The target was the TonB domain protein of Acinetobacter baumannii.

Target sequence: MQQSLVEAEKYKQQYQKKIFKIWNVPPSSVGMSASVKVFLSDTGEIEQIIFLDKEDQKFKSSIEKAIWRASPFVLPSNPEVRKQVRKFNIKFTAK

Starting nanobody, numbered sequentially: QVQLVESGGGSVQAGGSLRLSCAASGSISSINPMGWYRQAPGKQRELVAAIFRDGFTIYADFVKGRFTISRDNAKNTVYLQMNSLKPEDTAVYYCKARLLVNGDLSKQSSYWGQGTQVTVSS

Predicted complex (target, then binder):
């Protein structure tokens, strides 16, 4: 169990890096942050994006589009690790 | 509450073109995004293209510029122009629309069309 959690975290870090690389941060959003839960299909495509904070719609739209453009995400072959990475959280902070 | 009506599928030879349409009806002011998925025999359903109300588009890598998604917000209709079709494009194509209650991303549901067959022969 702990080995699968460590492996899953490595995948989630790769997903975050991919998303942040292509995120176009709106200039009006400096100082904003949002926590987001992402749900993936069995092929690594977007099923659902849930915003956990109430933030500006332009800021949230930029985040949603970044996640969509980064999709699909590569899923691990190990079923236990696969199950864990299909749901992941990201905190976005506009600097 | 939301119904999706697909049209435009059929059979063509490789190199040909088809245009798919999906009209949404019902309480649809909160539909965003709309898109197309496909499922070939023995394969999982996969995204082809999606379009947001503001015109932002996403295409799967396999599209490689051959397909164009567009949206008529007044008609609540999404189109997929499919050019340079290949036998590998043979699949059932499904329209999908995401409904948001009052724009609330925590209250969302998806609706699927019945699917339309696209067959590309060599």
């Amino acid at each position: 169990m702990q080995q699968s959690l460590v492996e899953a975290e490595k995948y989630k870090q790769q997903y975050q890096k991919k998303i942040f690389k292509i995120w176009n941060v709106p200039p009006s959003s400096v100082g904003m942050s949002a926590s987001v839960k992402v749900f993936l299909s069995d092929t690594g495509e977007i099923e659902q994006i849930i915003f956990l904070d109430k933030e500006d719609q332009k800021f949230k739209s930029s985040i949603e589009k970044a996640i969509w453009r980064a999709s699909p995400f590569v899923l691990p072959s190990n079923p236990e690790v696969r199950k864990q990475v299909r749901k992941f959280n990201i905190k976005f902070t506009a600097k | 509450q939301v119904q999706l009506v697909e049209s435009g599928g059929g059979s063509v030879q490789a190199g040909g073109s088809l245009r798919l349409s999906c009209a949404a009806s019902g309480s649809i002011s909160s539909i965003n995004p709309m898109g197309w998925y496909r499922q070939a025999p023995g394969k999982q359903r996969e995204l082809v293209a999606a379009i947001f109300r503001d015109g932002f588009t996403i295409y799967a890598d396999f599209v490689k510029g051959r397909f164009t998604i567009s949206r008529d917000n007044a008609k609540n209709t999404v189109y997929l122009q499919m050019n340079s079709l290949k036998p590998e494009d043979t699949a059932v194509y499904y329209c999908k629309a995401r409904l948001l209650v009052n724009g609330d991303l925590s209250k969302q549901s998806s609706y699927w069309g019945q699917g339309t067959q696209v067959t590309v022969s060599s």

All structures and outcomes were computed predictions, with nothing measured in a laboratory.

## Candidate 1

Binder arginine 98, a CDR3 residue salt-bridged to target Glu64, was mutated to phenylalanine. On this prediction, the mutation strengthened binding. Phe98 packed on target Trp68 and the pose shifted, adding a backbone hydrogen bond between binder Gly103 and target Phe51 but losing hydrogen bonds from binder Gln44 and Gln108. Aromatic packing probably outweighed the salt bridge. This candidate became the parent, the design on which further mutations were made.

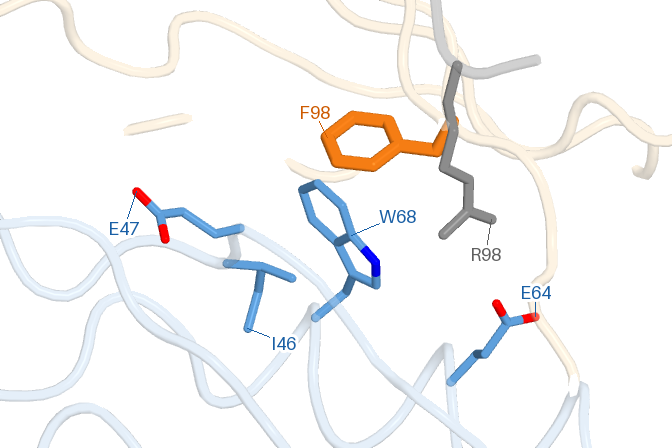
Arginine 98 to phenylalanine, with the old side chain gray, the new one orange, and target Ile46, Glu47, Glu64 and Trp68 blue. The close-ups each come from a single predicted structure, whose polar contacts are dashed; the text follows the consensus of the predictions, so the two can differ.

## Candidate 2

Four binder mutations were combined: proline 33 to isoleucine, phenylalanine 56 to arginine, isoleucine 58 to valine and phenylalanine 98 to threonine. The original residues had packed on target Lys65, Trp68 and Arg69. Afterwards, the binder was predicted to hold the target far more loosely than the parent did. No reliable pose emerged, and no single mutation could be blamed.

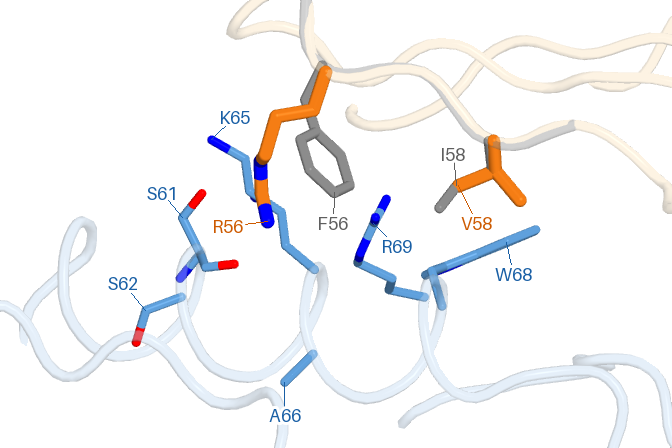
Isoleucine 58 to valine and phenylalanine 56 to arginine, laid onto the parent's pose, with target Lys65, Trp68 and Arg69.

## Candidate 3

Binder phenylalanine 56, which lay against target Lys65 and Arg69 from CDR2, was mutated to tyrosine. With this mutation, the binder was expected to track the parent closely. Tyr56 packed only on Lys65, suggesting that the Arg69 contact was dispensable here. The parent was retained.

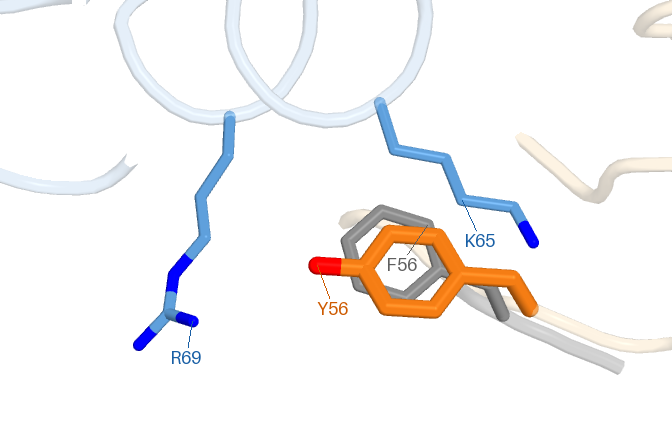
Phenylalanine 56 to tyrosine, with target Lys65 and Arg69.

## Candidate 4

Binder phenylalanine 98, which rested on target Trp68, was mutated to tyrosine. The resulting binder underperformed the parent in predicted binding. Tyr98 kept that contact and added a hydrogen bond to the backbone of target Ile46. The bond may not have repaid the cost of taking a hydroxyl out of water.

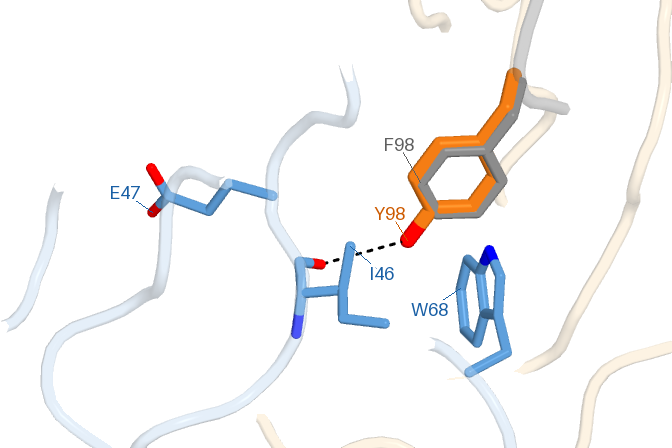
Phenylalanine 98 to tyrosine, with target Ile46, Glu47 and Trp68.

## Candidate 5

This binder combined isoleucine 58 to leucine, phenylalanine 98 to isoleucine, asparagine 102 to lysine and glutamine 108 to serine. On the target, Ile58 had touched Trp68 and Arg69, Phe98 had touched Trp68, and Asn102 had hydrogen-bonded to Lys60; Gln108 had no stable partner. The model indicated a greatly weakened interface. It gave no dependable pose. Loss of the ring at 98 or repulsion between the lysines could have contributed, but neither was isolated.

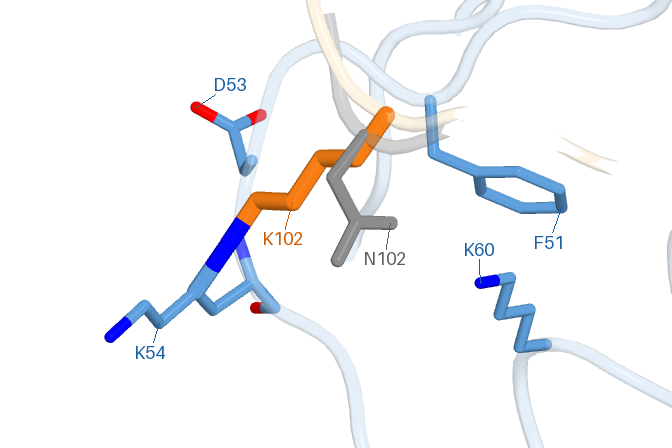
Asparagine 102 to lysine, with target Phe51, Asp53, Lys54 and Lys60.

## Candidate 6

Binder phenylalanine 52, a CDR2 residue packed against Glu64, Lys65 and Trp68 of a target helix, was mutated to valine. By this prediction, binding became far weaker. The binder could not be placed with confidence, perhaps because valine was too short to span these residues.

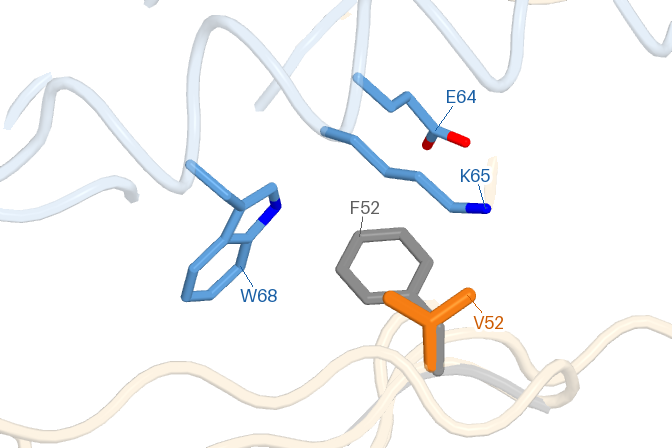
Phenylalanine 52 to valine, laid onto the parent's pose, with target Glu64, Lys65 and Trp68.

## Candidate 7

Binder phenylalanine 56, in contact with target Lys65 and Arg69, was mutated to arginine. After this mutation, the modelled binder held the target more loosely than the parent did. It adopted a different pose, with Arg56 salt-bridged to target Glu47. The two basic target residues, which accepted either neutral ring, probably repelled arginine.

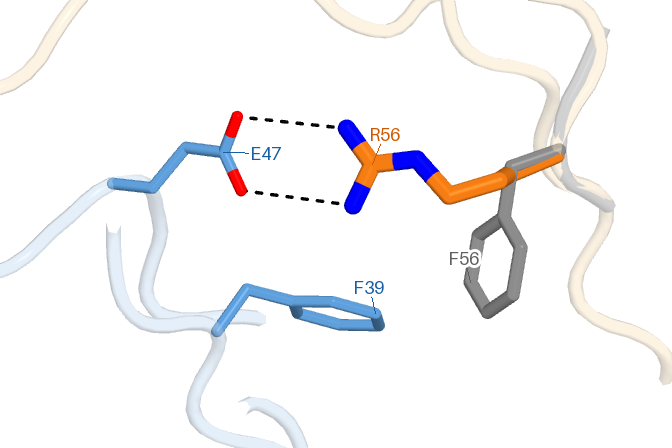
Phenylalanine 56 to arginine, with the parent laid onto the new pose and target Phe39 and Glu47 drawn.

## Candidate 8

The binder mutations were proline 33 to tryptophan, alanine 50 to tyrosine, isoleucine 58 to aspartate and phenylalanine 98 to methionine. All four original residues had touched target Trp68, and Ile58 also Arg69. With these included, the binder was predicted to fall far short of the parent. No credible pose was found. Two bulky rings and a charge may have disrupted the packing around Trp68, although their effects were inseparable.

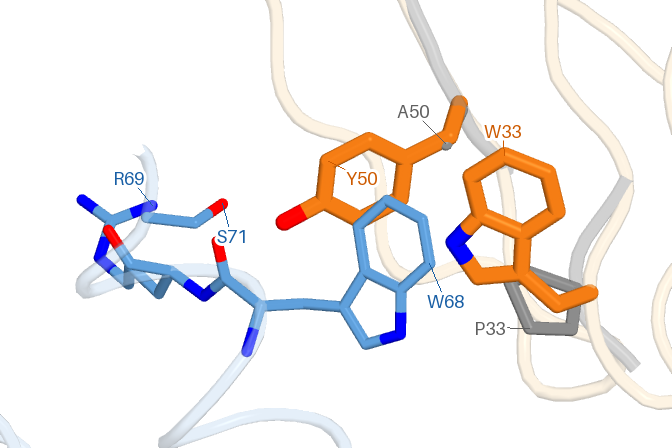
Alanine 50 to tyrosine and proline 33 to tryptophan, laid onto the parent's pose, with target Trp68, Arg69 and Ser71.

## Candidate 9

This binder combined alanine 50 to isoleucine, phenylalanine 56 to tyrosine, isoleucine 58 to valine and leucine 105 to tyrosine. The first three positions had contacted the target helix at Lys65, Trp68 and Arg69, while Leu105 in CDR3 had packed on target Phe39 and Ile50. The variant outperformed the parent in predicted binding.

Binder Ile50 and Val58 preserved their positions' contacts, Tyr56 touched target Lys65, and Tyr105 reached target Asp53 and Lys54. The pose shifted: binder Gln108 gained hydrogen bonds with target Gln48 and Ile49, while binder Gly103 lost its backbone bond. Tyr56 alone had been neutral, but the gain could not be assigned to any one mutation. All four were carried forward.

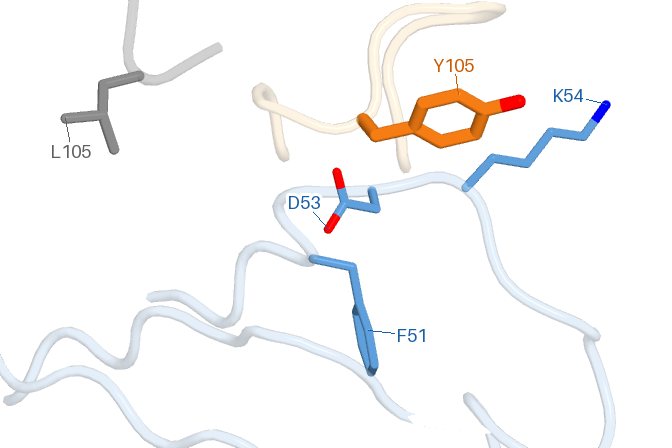
Leucine 105 to tyrosine, with the parent laid onto the new pose and target Phe51, Asp53 and Lys54 drawn.

## Candidate 10

Binder leucine 100, a CDR3 residue that only grazed target Lys60, was mutated to tyrosine. According to the model, this strengthened the interface. Tyr100 packed on target Phe51 and Glu64 and hydrogen-bonded to Glu64 and the Ile49 backbone. Binder Tyr105 also gained a backbone-to-backbone bond with target Phe51, though it lost contact with Lys54. The new ring and hydroxyl probably helped by bridging the target's strand and helix. This candidate became the parent.

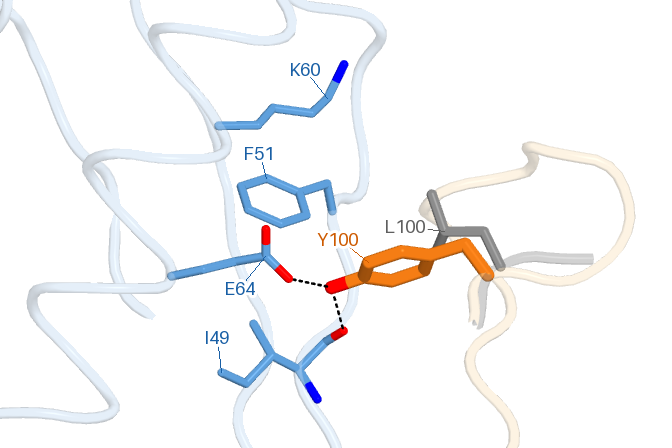
Leucine 100 to tyrosine, with target Ile49, Phe51, Lys60 and Glu64.

## Candidate 11

Binder phenylalanine 52, still packed on target Glu64, Lys65 and Trp68, was mutated to asparagine. On this prediction, binding was much weaker. No trustworthy pose remained, suggesting that a small polar amide could not replace the ring's broad nonpolar face.

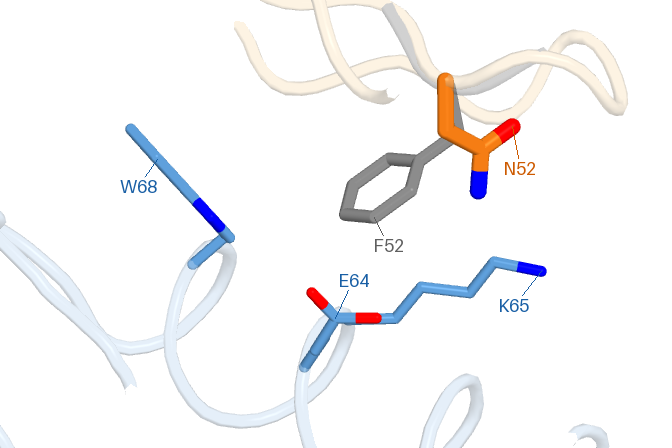
Phenylalanine 52 to asparagine, laid onto the parent's pose, with target Glu64, Lys65 and Trp68.

## Candidate 12

Binder tyrosine 100, which engaged target Ile49, Phe51 and Glu64, was mutated to isoleucine. The binder was then predicted to grip less tightly than the parent. Ile100 made no persistent contact, and binder Tyr105 and Gln108 lost backbone bonds to the target strand. Like leucine, isoleucine apparently lacked the reach and hydroxyl needed here.

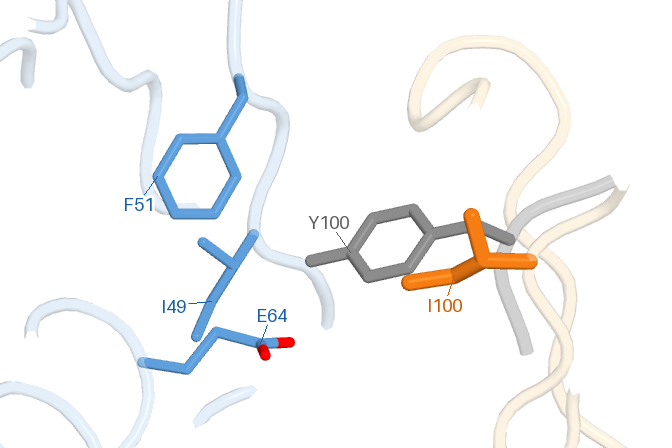
Tyrosine 100 to isoleucine, with target Ile49, Phe51 and Glu64.

## Candidate 13

Binder serine 106, which brushed target Ile50 and Phe51 from CDR3, was mutated to threonine. With this mutation, predicted binding stayed close to the parent's. Thr106 packed on target Leu52 and binder Tyr105 gained a hydrogen bond to target Gln57, but binder Tyr100 stopped packing on target Glu64. These changes may have offset each other, and the parent was kept.

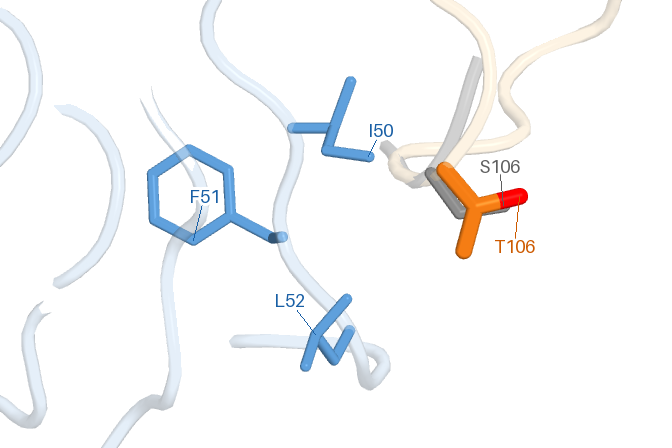
Serine 106 to threonine, with target Ile50, Phe51 and Leu52.

## Candidate 14

Binder glutamine 108 in CDR3 was mutated to asparagine. Its backbone had hydrogen-bonded to target Gln48, and its side chain to the Ile49 backbone. The binder carrying this mutation underperformed the parent in modelled binding. Asn108 hardly reached Gln48, and binder Tyr100 lost its bonds to target Ile49 and Glu64. One methylene shorter, the amide probably could not anchor the loop.

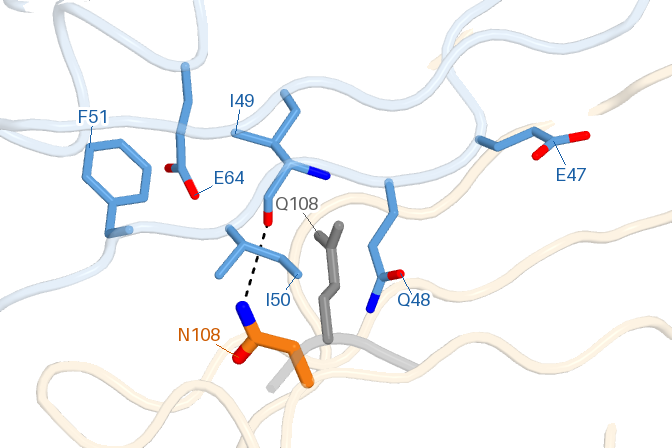
Glutamine 108 to asparagine, with target Gln48, Ile49, Phe51 and Glu64.

## Candidate 15

Binder tyrosine 105, which packed on target Phe51 and Lys60 and paired its backbone with Phe51, was mutated to methionine. The model showed a severely weakened interface. Met105 moved onto target Ile50 and Leu52, and binder Tyr100 lost both hydrogen bonds, despite new contacts from binder Asn102 and Gln108. The ring at 105 had probably helped position CDR3.

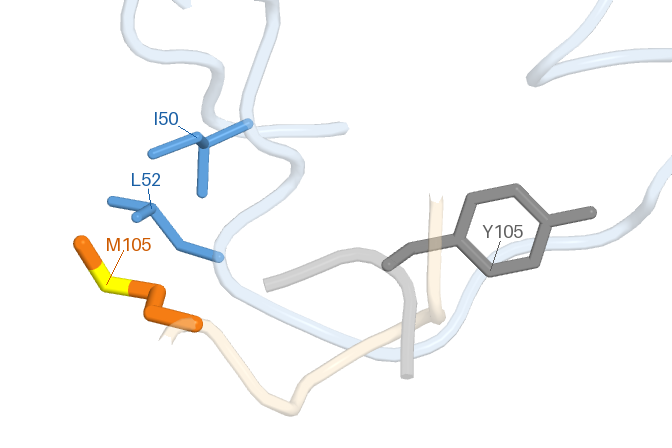
Tyrosine 105 to methionine, with the parent laid onto the new pose and target Ile50 and Leu52 drawn.

## Candidate 16

The binder mutations were isoleucine 50 to valine, phenylalanine 52 to leucine, aspartate 54 to asparagine and tyrosine 105 to lysine. On the target, Ile50 had touched Trp68, Phe52 had touched Glu64, Lys65 and Trp68, Asp54 had salt-bridged to Lys65, and Tyr105 had engaged Phe51 and Lys60. Together, the mutations made predicted binding far weaker. The pose was unresolved. Losing the rings at 52 and 105 was a plausible cause, given the single mutations there, but was not isolated.

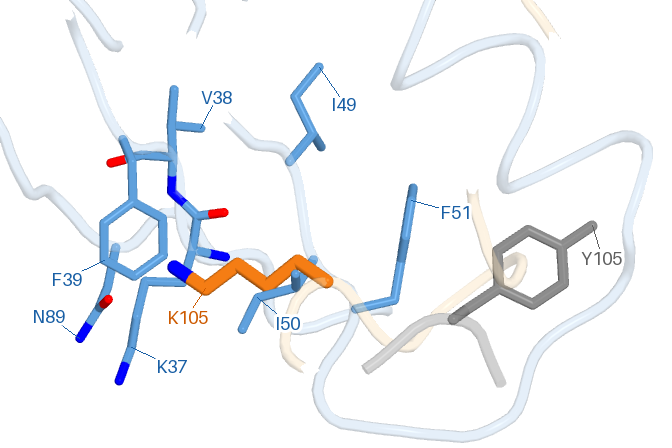
Tyrosine 105 to lysine, laid onto the parent's pose, with target Phe39, Ile49, Ile50 and Phe51.

## Candidate 17

Binder phenylalanine 52, lying against target Glu64, Lys65 and Trp68, was mutated to tyrosine. Afterwards, the binder was predicted to hold on far more loosely than the parent. The pose shifted, and Tyr52 packed on Glu64 and Trp68 and hydrogen-bonded to Trp68, but lost Lys65. The site apparently required phenylalanine's particular fit, with no room for a hydroxyl.

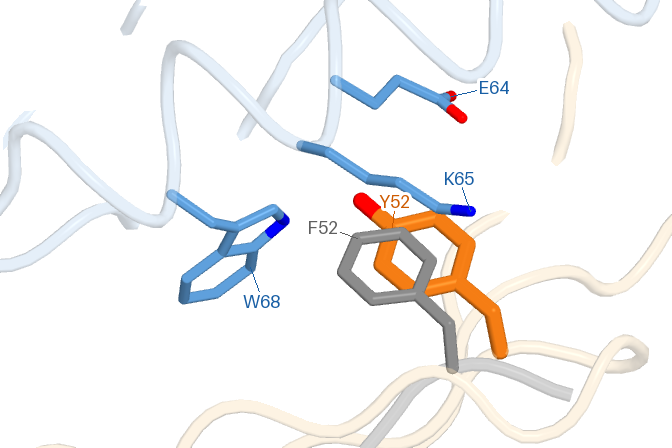
Phenylalanine 52 to tyrosine, with target Glu64, Lys65 and Trp68.

## Final design and target preferences

Candidate 10 was the best overall, with a confidently modelled interface and far better predicted binding than the starting nanobody. It carried Ile50, Tyr56, Val58, Phe98, Tyr100 and Tyr105 as mutations.

Final sequence: QVQLVESGGGSVQAGGSLRLSCAASGSISSINPMGWYRQAPGKQRELVAIIFRDGYTVYADFVKGRFTISRDNAKNTVYLQMNSLKPEDTAVYYCKAFLYVNGDYSKQSSYWGQGTQVTVSS

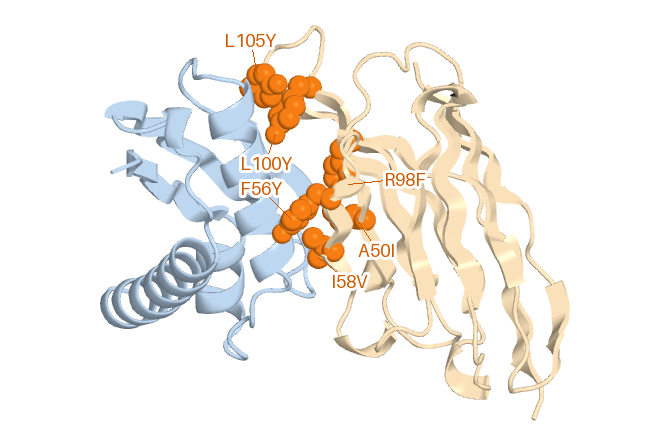
The final complex, with the target pale blue, the binder pale orange and side chains differing from the start as orange spheres.

The predictions favored nonpolar packing around target Trp68, supplied by binder Pro33, Leu47, Ile50, Phe52, Val58 and Phe98. Phenylalanine was preferred at both 52 and 98, even when tyrosine added a hydrogen bond. Beside target Lys65, binder position 56 accepted either of those rings, and binder Asp54 supplied a salt bridge that was never tested alone.

Along the target strand from Gln48 to Phe51, the predictions favored binder Tyr100, Tyr105 and Gln108, which combined aromatic packing with hydrogen bonds to the target's backbone. Position 106 tolerated serine or threonine. Predicted binding suffered from every tested replacement of binder Phe52, from arginine at 56, from aliphatic side chains at 100 or 105, and from a shorter amide at 108.